# Designing a minibinder for an MpsC domain protein

The target is the Na+-translocating membrane potential-generating system MpsC domain-containing protein from Bacillota.

Target sequence: MGDNLINAFSREKTKPKLSEQQRKKLQHEFKLHMEQYFKQKLGKGVDYTKVTICEDMLVIRGEGFLTEPEKFIAQTPSGRRTIRAARSHVALQHFQDNIRYFEEKLGAKVIHNIGGMEPDKDFWMNTLIFDRSFT

Starting binder sequence: SNEKFSKEEKERLLNAVIVQLAVLLEDDDILNLSPAEVLKILEKSGDKEVSDAFKALVAAVKDPDTPADKVEEAVHRAQQRAIEIFGRKN

Modelled complex:
């Protein structure tokens, strides 16, 4: 009964549909956030990051993530298997570290996390699916 | 548990792969296409493993009896093959 103003603020903050301008601003903000995250946590940033917010999804694609030692061992099938295994753990840690940031910024909960990477292309992509649409 | 996804959840996962393809191909027009129209585009790509993986995902989504883990495998395979073929530095 005394919480009407608080509920109104919470509802407005947590679940708005995004305007085109808000969507583009968030995509840029998330791009910078991810680039800073990789630089801080891995000591090497990525050459290119693109973030796409579409419907109920956040898609993060990255290029140029391999370190020089990783590029060296990626020249063999055995080395590529090792990189995929190691980088799958990096992807899990990245997800754990950033899920709440994305959930708070978007006002929604992640219900699926789909990732993939290819060392031969120096390419990585992760998709977070949320429990509501943003667009 | 790994029982079954709802129809809605399977459709979300299929749509996620379509969005991933739009991002990989840098072609937002893909977002307006049906799964059948997307499949035609993939068949033109000249890589049958991408189109076959997407076709298998569509089949897994349509089959009400497909277990959740098999739907997840189909999603992962479709994404992974798309990354292998279309994911490139430019």
């Amino acid at each position: 009964m005394g919480d009407n103003l608080i509920n109104a603020f919470s509802r407005e903050k947590t679940k708005p549909k995004l305007s085109e301008q808000q969507r583009k601003k968030l995509q840029h903000e998330f791009k910078l956030h991810m680039e800073q995250y990789f630089k801080q946590k891995l000591g090497k940033g990525v050459d290119y990051t693109k973030v796409t917010i579409c419907e109920d999804m956040l898609v993060i694609r990255g290029e140029g993530f391999l370190t020089e030692p990783e590029k060296f061992i990626a020249q063999t099938p055995s080395g590529r298997r090792t990189i995929r295994a190691a980088r799958s753990h990096v992807a899990l840690q990245h997800f754990q570290d950033n899920i709440r940031y994305f959930e708070e910024k978007l006002g929604a909960k992640v219900i699926h996390n789909i990732g993939g990477m290819e060392p031969d292309k120096d390419f990585w992509m992760n998709t977070l699916i949320f429990d509501r649409s943003f667009t | 548990s790994n029982e079954k996804f709802s129809k809605e959840e399977k459709e979300r996962l299929l749509n996620a792969v379509i969005v991933q393809l739009a991002v990989l191909l840098e072609d937002d027009d893909i977002l307006n296409l049906s799964p059948a129209e997307v499949l035609k585009i993939l068949e033109k790509s000249g890589d049958k493993e991408v189109s076959d993986a997407f076709k298998a995902l569509v089949a897994a989504v349509k089959d009400p009896d497909t277990p959740a883990d098999k739907v997840e495998e189909a999603v992962h395979r479709a994404q992974q093959r798309a990354i292998e073929i279309f994911g490139r530095k430019n």

Every structure and every effect on binding described here is a computed prediction, with nothing measured.

## Step 1: Glu84 to tyrosine

With tyrosine in place of Glu84, predicted affinity roughly equals that of the parent sequence, here the starting design, which stays. On binder helix 5, the glutamate sits near a like charge, target Glu118. Tyrosine removes that pairing while keeping the packing on Glu118 and a backbone hydrogen bond to target Lys121, so the repulsion seems to cost little.

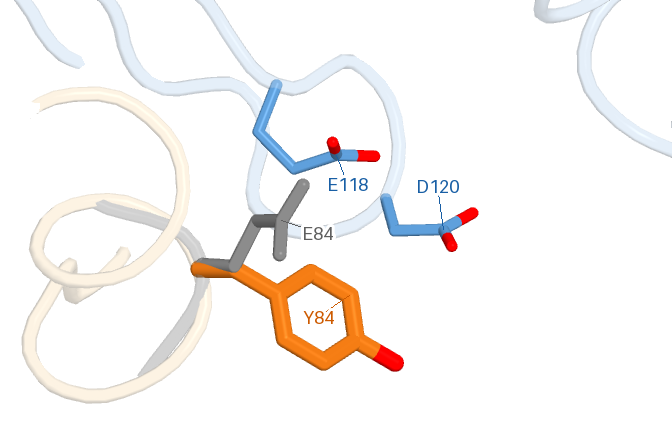
Tyrosine in place of Glu84 near target Glu118 and Asp120, with the old side chain gray, the new one orange and target residues blue. Here and below, any dashes link polar atoms that lie close in one sampled model; some don't hold up in repeat predictions, and the text doesn't count them.

## Step 2: Glu9 to alanine, Leu13 to glutamine

When alanine in place of Glu9 and glutamine in place of Leu13 are modeled, the complex is severely destabilized, and both are dropped. These helix 1 residues originally rest against target His112, with Glu9 also hydrogen bonding to it. No reliable pose emerges; losing the bond or the nonpolar cover could be responsible.

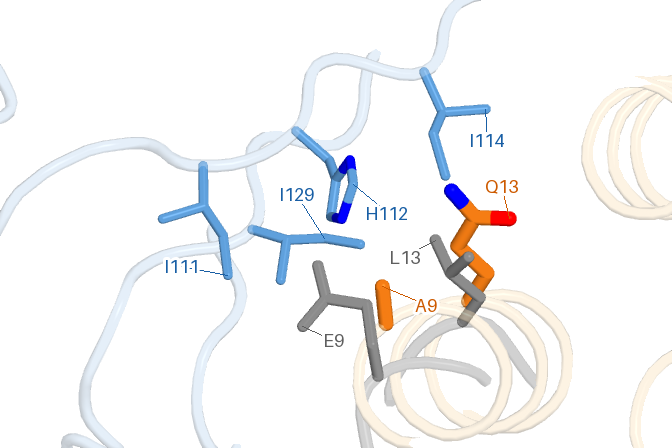
The swaps at 9 and 13 near target Ile111, His112, Ile114 and Ile129.

## Step 3: Val23 to isoleucine, Arg88 to lysine

Isoleucine in place of Val23 and lysine in place of Arg88 send predicted binding up, and both enter the parent sequence. On helix 1, isoleucine keeps valine's packing on target Thr52 and Val59, and trades a backbone hydrogen bond to target Arg61 for packing. Loop residue 88 only grazes the target either way. The extra carbon at 23 plausibly fills space, though neither swap is tested alone.

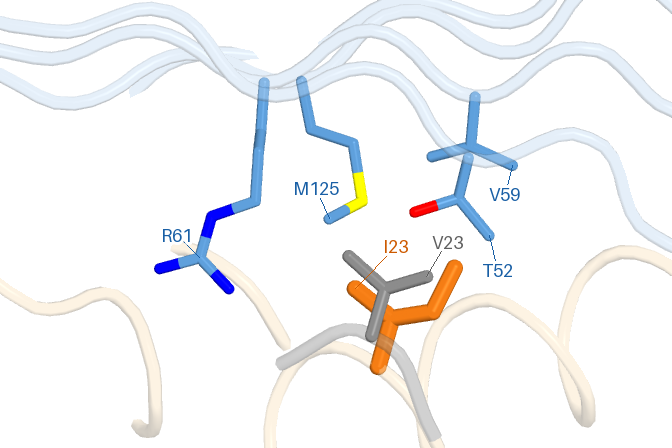
Isoleucine in place of Val23 among target Thr52, Val59, Arg61 and Met125.

## Step 4: Asn15 to arginine

With arginine in place of Asn15, the predicted interface is likely better than that of the parent sequence, and the swap is kept. On helix 1, a hydrogen bond to target Glu55 becomes a salt bridge. A long, positive side chain appears to suit this acidic target loop.

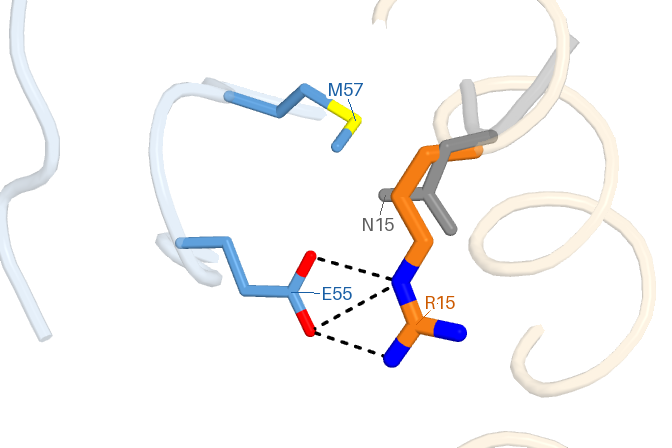
Arginine in place of Asn15 beside target Glu55 and Met57.

## Step 5: Arg15 to lysine, Gln79 to leucine

The predicted affinity conferred by lysine in place of Arg15 and leucine in place of Gln79 trails that of the parent sequence, so neither stays. Lysine keeps the charge but loses the bridge to target Glu55. On helix 5, leucine packs on target Ile114 and Gly115 as glutamine does, but cannot repeat its hydrogen bond to the target Met125 backbone. Either loss could matter.

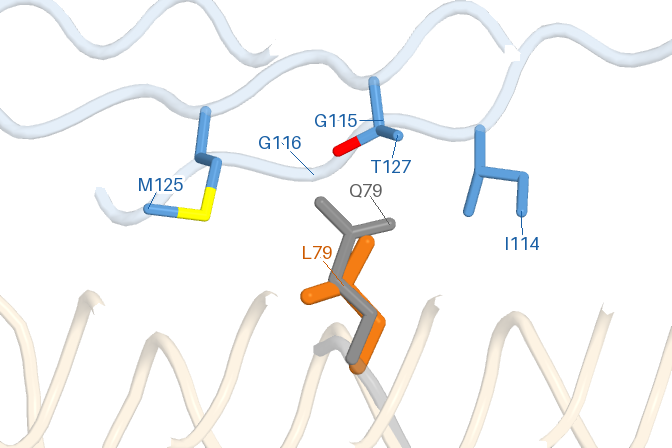
Leucine in place of Gln79 near target Ile114, Gly115 and Met125.

## Step 6: Val75 to glutamate, Lys89 to glutamine, Asn90 to tyrosine

Modeled with glutamate in place of Val75, glutamine in place of Lys89 and tyrosine in place of Asn90, the complex is about as stable, and the parent sequence stands. Glutamate still leans on target Ile114. In the binder's tail, glutamine gives up packing on target Lys121 while tyrosine gains packing on target Tyr48, changes that may cancel.

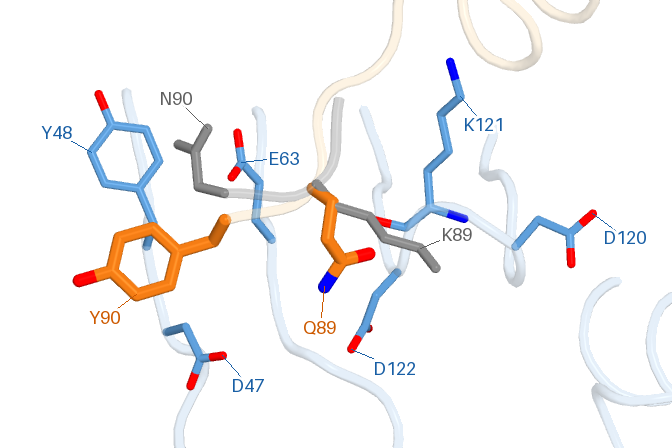
The swaps at 89 and 90 near target Tyr48, Glu63, Lys121 and Asp122.

## Step 7: Gln80 to tyrosine

Tyrosine in place of Gln80 brings predicted binding down and is discarded. From helix 5, glutamine hydrogen bonds to the backbone of target Met117; the ring instead lies against target Arg84. The new packing apparently cannot repay the loss of a well-placed polar bond.

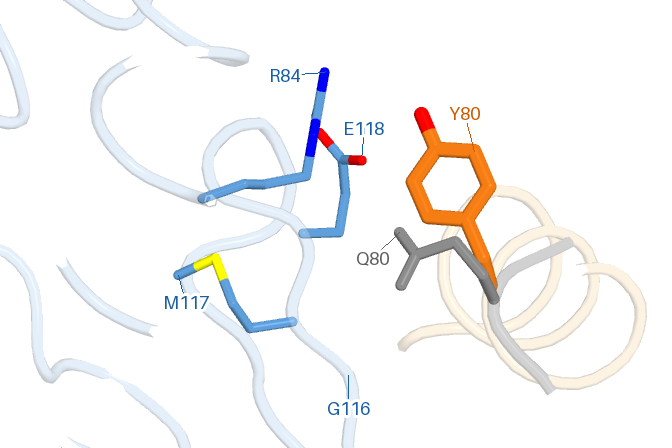
Tyrosine in place of Gln80 near target Arg84 and Met117.

## Step 8: Ala16 to leucine, Leu24 to lysine

With leucine in place of Ala16 and lysine in place of Leu24, the predicted interface is likely far worse, and both are rejected. On helix 1, Ala16 fits against target Met57 and Ile129, and Leu24 against target Phe123 and Met125. The variant has no dependable pose. Crowding at 16 and a charge on a greasy patch at 24 are both plausible causes.

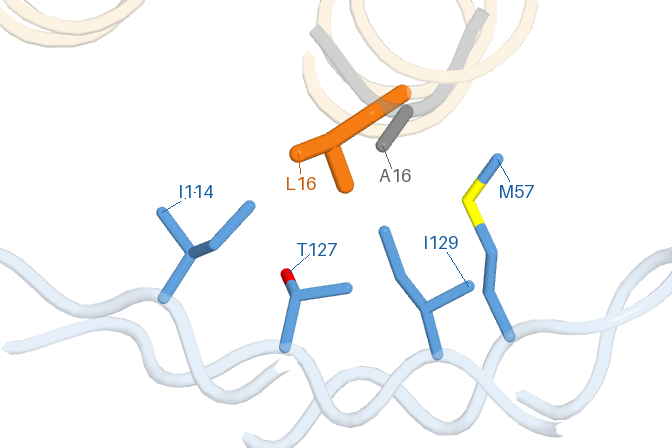
Leucine in place of Ala16 near target Met57, Thr127 and Ile129.

## Step 9: Leu13 to valine, Lys89 to valine

Valine in place of both Leu13 and Lys89 gives a predicted affinity about equal to that of the parent sequence, which remains. Binder Val13 preserves nonpolar contact with target His112. Binder Val89 leaves target Lys121 for a patch including Tyr48, Arg61 and Phe123, while binder residues 84, 85 and 87 lose their backbone bonds to Lys121. The tail seems to exchange one grip for another.

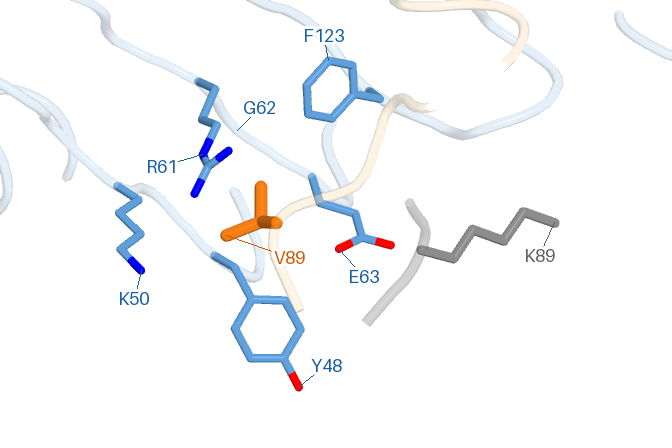
Valine in place of Lys89 near target Tyr48, Arg61 and Phe123, with the old binder laid onto the new pose.

## Step 10: Val19 to glutamate, Glu84 to alanine, Lys88 to isoleucine

When glutamate in place of Val19, alanine in place of Glu84 and isoleucine in place of Lys88 are modeled, the complex is greatly destabilized, and none is kept. No trustworthy pose results. Binder Val19 normally packs on target Cys54 and Met57, a poor setting for a charge. It is the leading suspect, since 84 tolerates tyrosine and Lys88 makes little contact, but that is an inference.

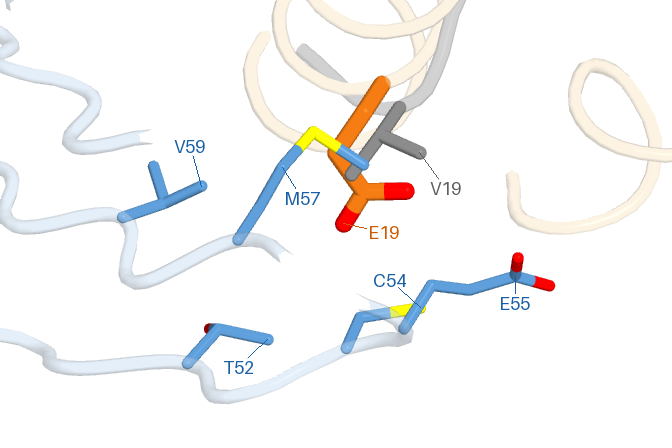
Glutamate in place of Val19 near target Cys54, Glu55 and Met57.

## Step 11: His76 to asparagine, Gln79 to alanine, Lys89 to arginine

Asparagine in place of His76, alanine in place of Gln79 and arginine in place of Lys89 raise predicted binding, and all join the parent sequence. Arginine keeps lysine's packing on target Lys121 and adds salt bridges to target Asp47 and Asp122. Residue 76 stays marginal, and alanine surrenders glutamine's packing and hydrogen bond. The bridges are an attractive explanation, although the credit belongs to the set.

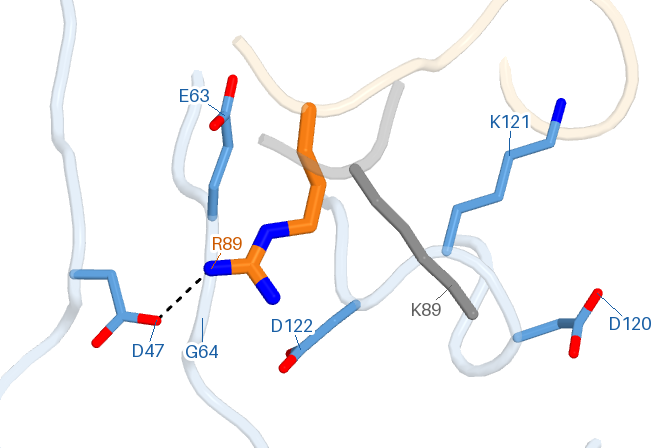
Arginine in place of Lys89 near target Asp47, Glu63, Lys121 and Asp122.

## Step 12: Ser45 to threonine

With threonine in place of Ser45, the predicted interface is likely on a par with that of the parent sequence, which is retained. This helix 3 position has no lasting target contact with either side chain.

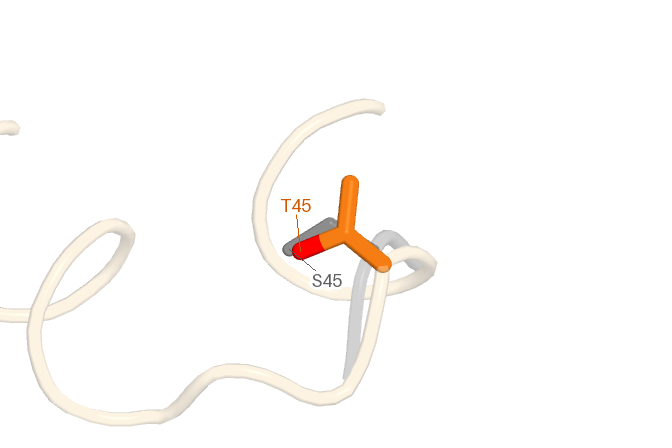
Threonine in place of Ser45, with no target residue close enough to draw.

## Step 13: Arg12 to tryptophan, Ile83 to threonine, Ile85 to tyrosine

The predicted affinity with tryptophan in place of Arg12, threonine in place of Ile83 and tyrosine in place of Ile85 falls far below that of the parent sequence, so all are dropped. Tryptophan still packs on target Ile111 but forfeits the salt bridge to target Asp56 and a hydrogen bond to the target Phe130 backbone. The smaller, polar threonine loses target Met125, and residue 85 loses its backbone bond to target Lys121. Each may contribute.

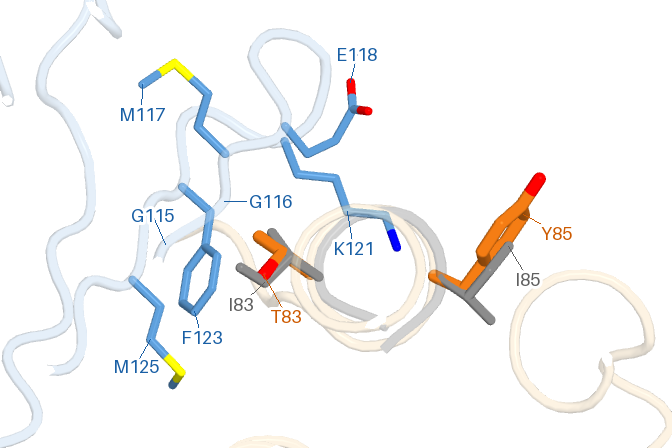
The swaps at 83 and 85 near target Met117, Lys121, Phe123 and Met125.

## Step 14: Asp63 to asparagine, Val75 to alanine, Ile85 to valine

Modeling asparagine in place of Asp63, alanine in place of Val75 and valine in place of Ile85 leaves the complex essentially unaffected, and none is adopted. Binder loop residue 63 has no stable contact. Alanine loosens the hold on target Ile114, perhaps offset as binder Asn76 packs there. Valine retains the backbone bond to target Lys121.

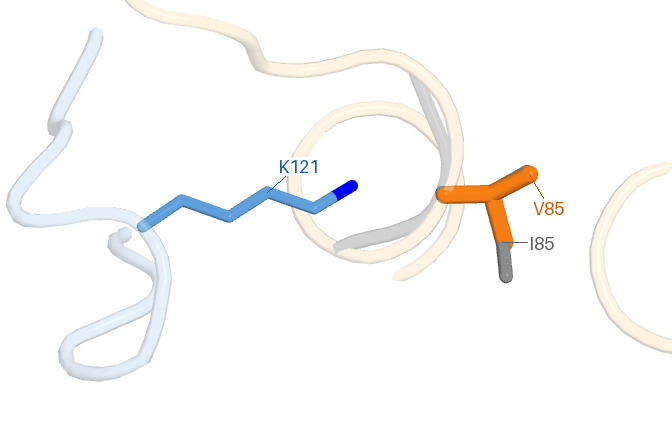
Valine in place of Ile85 beside target Lys121.

## Step 15: Ser45 to threonine, Glu72 to leucine, Ile85 to valine

Threonine in place of Ser45, leucine in place of Glu72 and valine in place of Ile85 leave predicted binding flat, so the parent sequence stays. Residue 45 remains out of contact, and 85 keeps its bond to target Lys121. On helix 5, leucine newly brushes target His112, probably too lightly to matter.

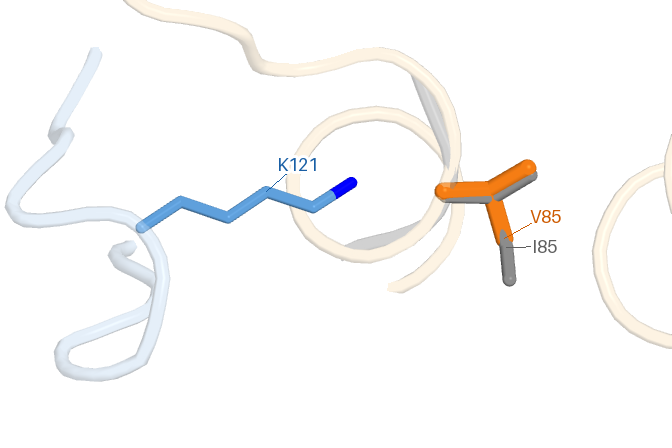
Valine in place of Ile85 next to target Lys121.

## Step 16: Ile83 to histidine, Gly87 to serine, Asn90 to glutamine

With histidine in place of Ile83, serine in place of Gly87 and glutamine in place of Asn90, the predicted interface is likely much worse, and all are discarded. Histidine puts a polar ring against target Phe123 and Met125 and loses target Met117. Serine merely packs on target Lys121, where glycine makes a backbone bond, and glutamine loses the hydrogen bonds to target Tyr48 and Glu63. Neighboring backbone bonds vanish too, suggesting a dislodged tail.

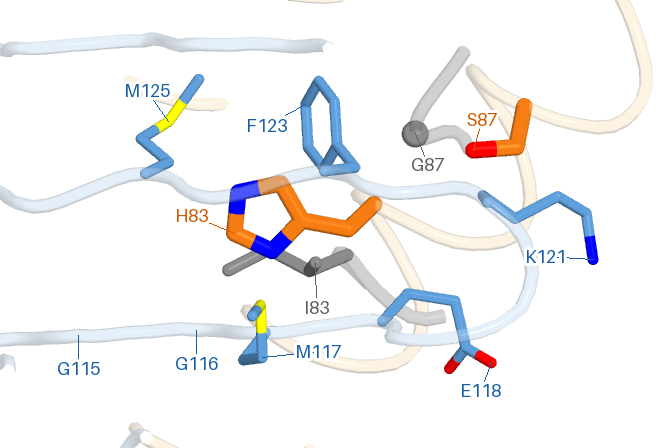
The swaps at 83 and 87 near target Met117, Lys121, Phe123 and Met125.

## Step 17: Lys62 to glutamate, Asp63 to asparagine

Glutamate in place of Lys62 and asparagine in place of Asp63 give about the same predicted affinity as the parent sequence and are not retained. Neither position, at the end of binder helix 4 and in the following loop, engages the target steadily before or after.

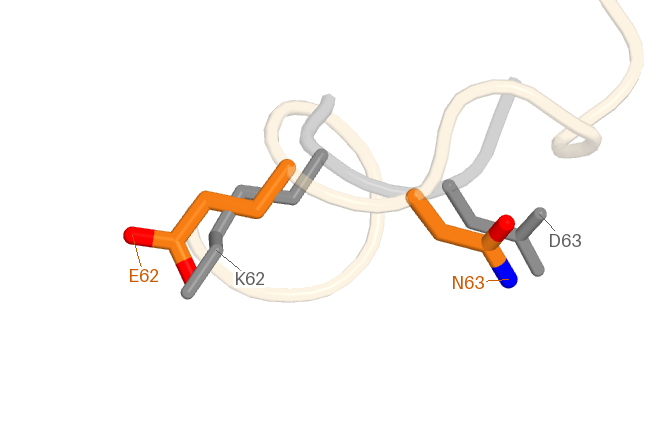
The swaps at 62 and 63, with no target residue close enough to draw.

## The final design

The best design comes from step 11 and carries Arg15, Ile23, Asn76, Ala79, Lys88 and Arg89. Its interface is confidently modeled, and its predicted binding is far better than that of the starting design.

Final binder sequence: SNEKFSKEEKERLLRAVIVQLAILLEDDDILNLSPAEVLKILEKSGDKEVSDAFKALVAAVKDPDTPADKVEEAVNRAAQRAIEIFGKRN

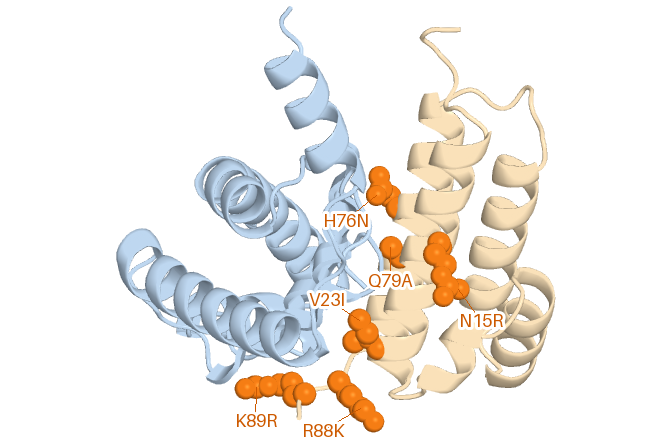
The final complex, with the target pale blue, the binder pale orange and side chains that differ from the start as orange spheres.

## What this target wants

The predictions favor nonpolar binder side chains against the target's strands: alanine at 16, valine at 19, isoleucine at 23 and 83, and leucine at 24 cover a surface including Met57, Val59, Phe123 and Met125. Binder Phe5 and a leucine or valine at 13 cover target His112.

Around this core, they favor arginines at binder positions 12, 15 and 89, facing target Asp56, Glu55 and the Asp47/Asp122 pair, respectively. Binder Gln20 and Gln80 hydrogen bond to target Thr127 and the Met117 backbone, while the tail, including Gly87 and Asn90, holds target Lys121, Arg61 and Glu63 largely through backbone bonds. Binder positions 45, 62, 63, 72, 75 and 84 appear tolerant.

The predictions disfavor tyrosine at binder position 80. They also caution against bulk at 16, charge at 19 or 24, polar residues at 13 or 83, and giving up the arginine bridges, although those warnings rest on combined swaps.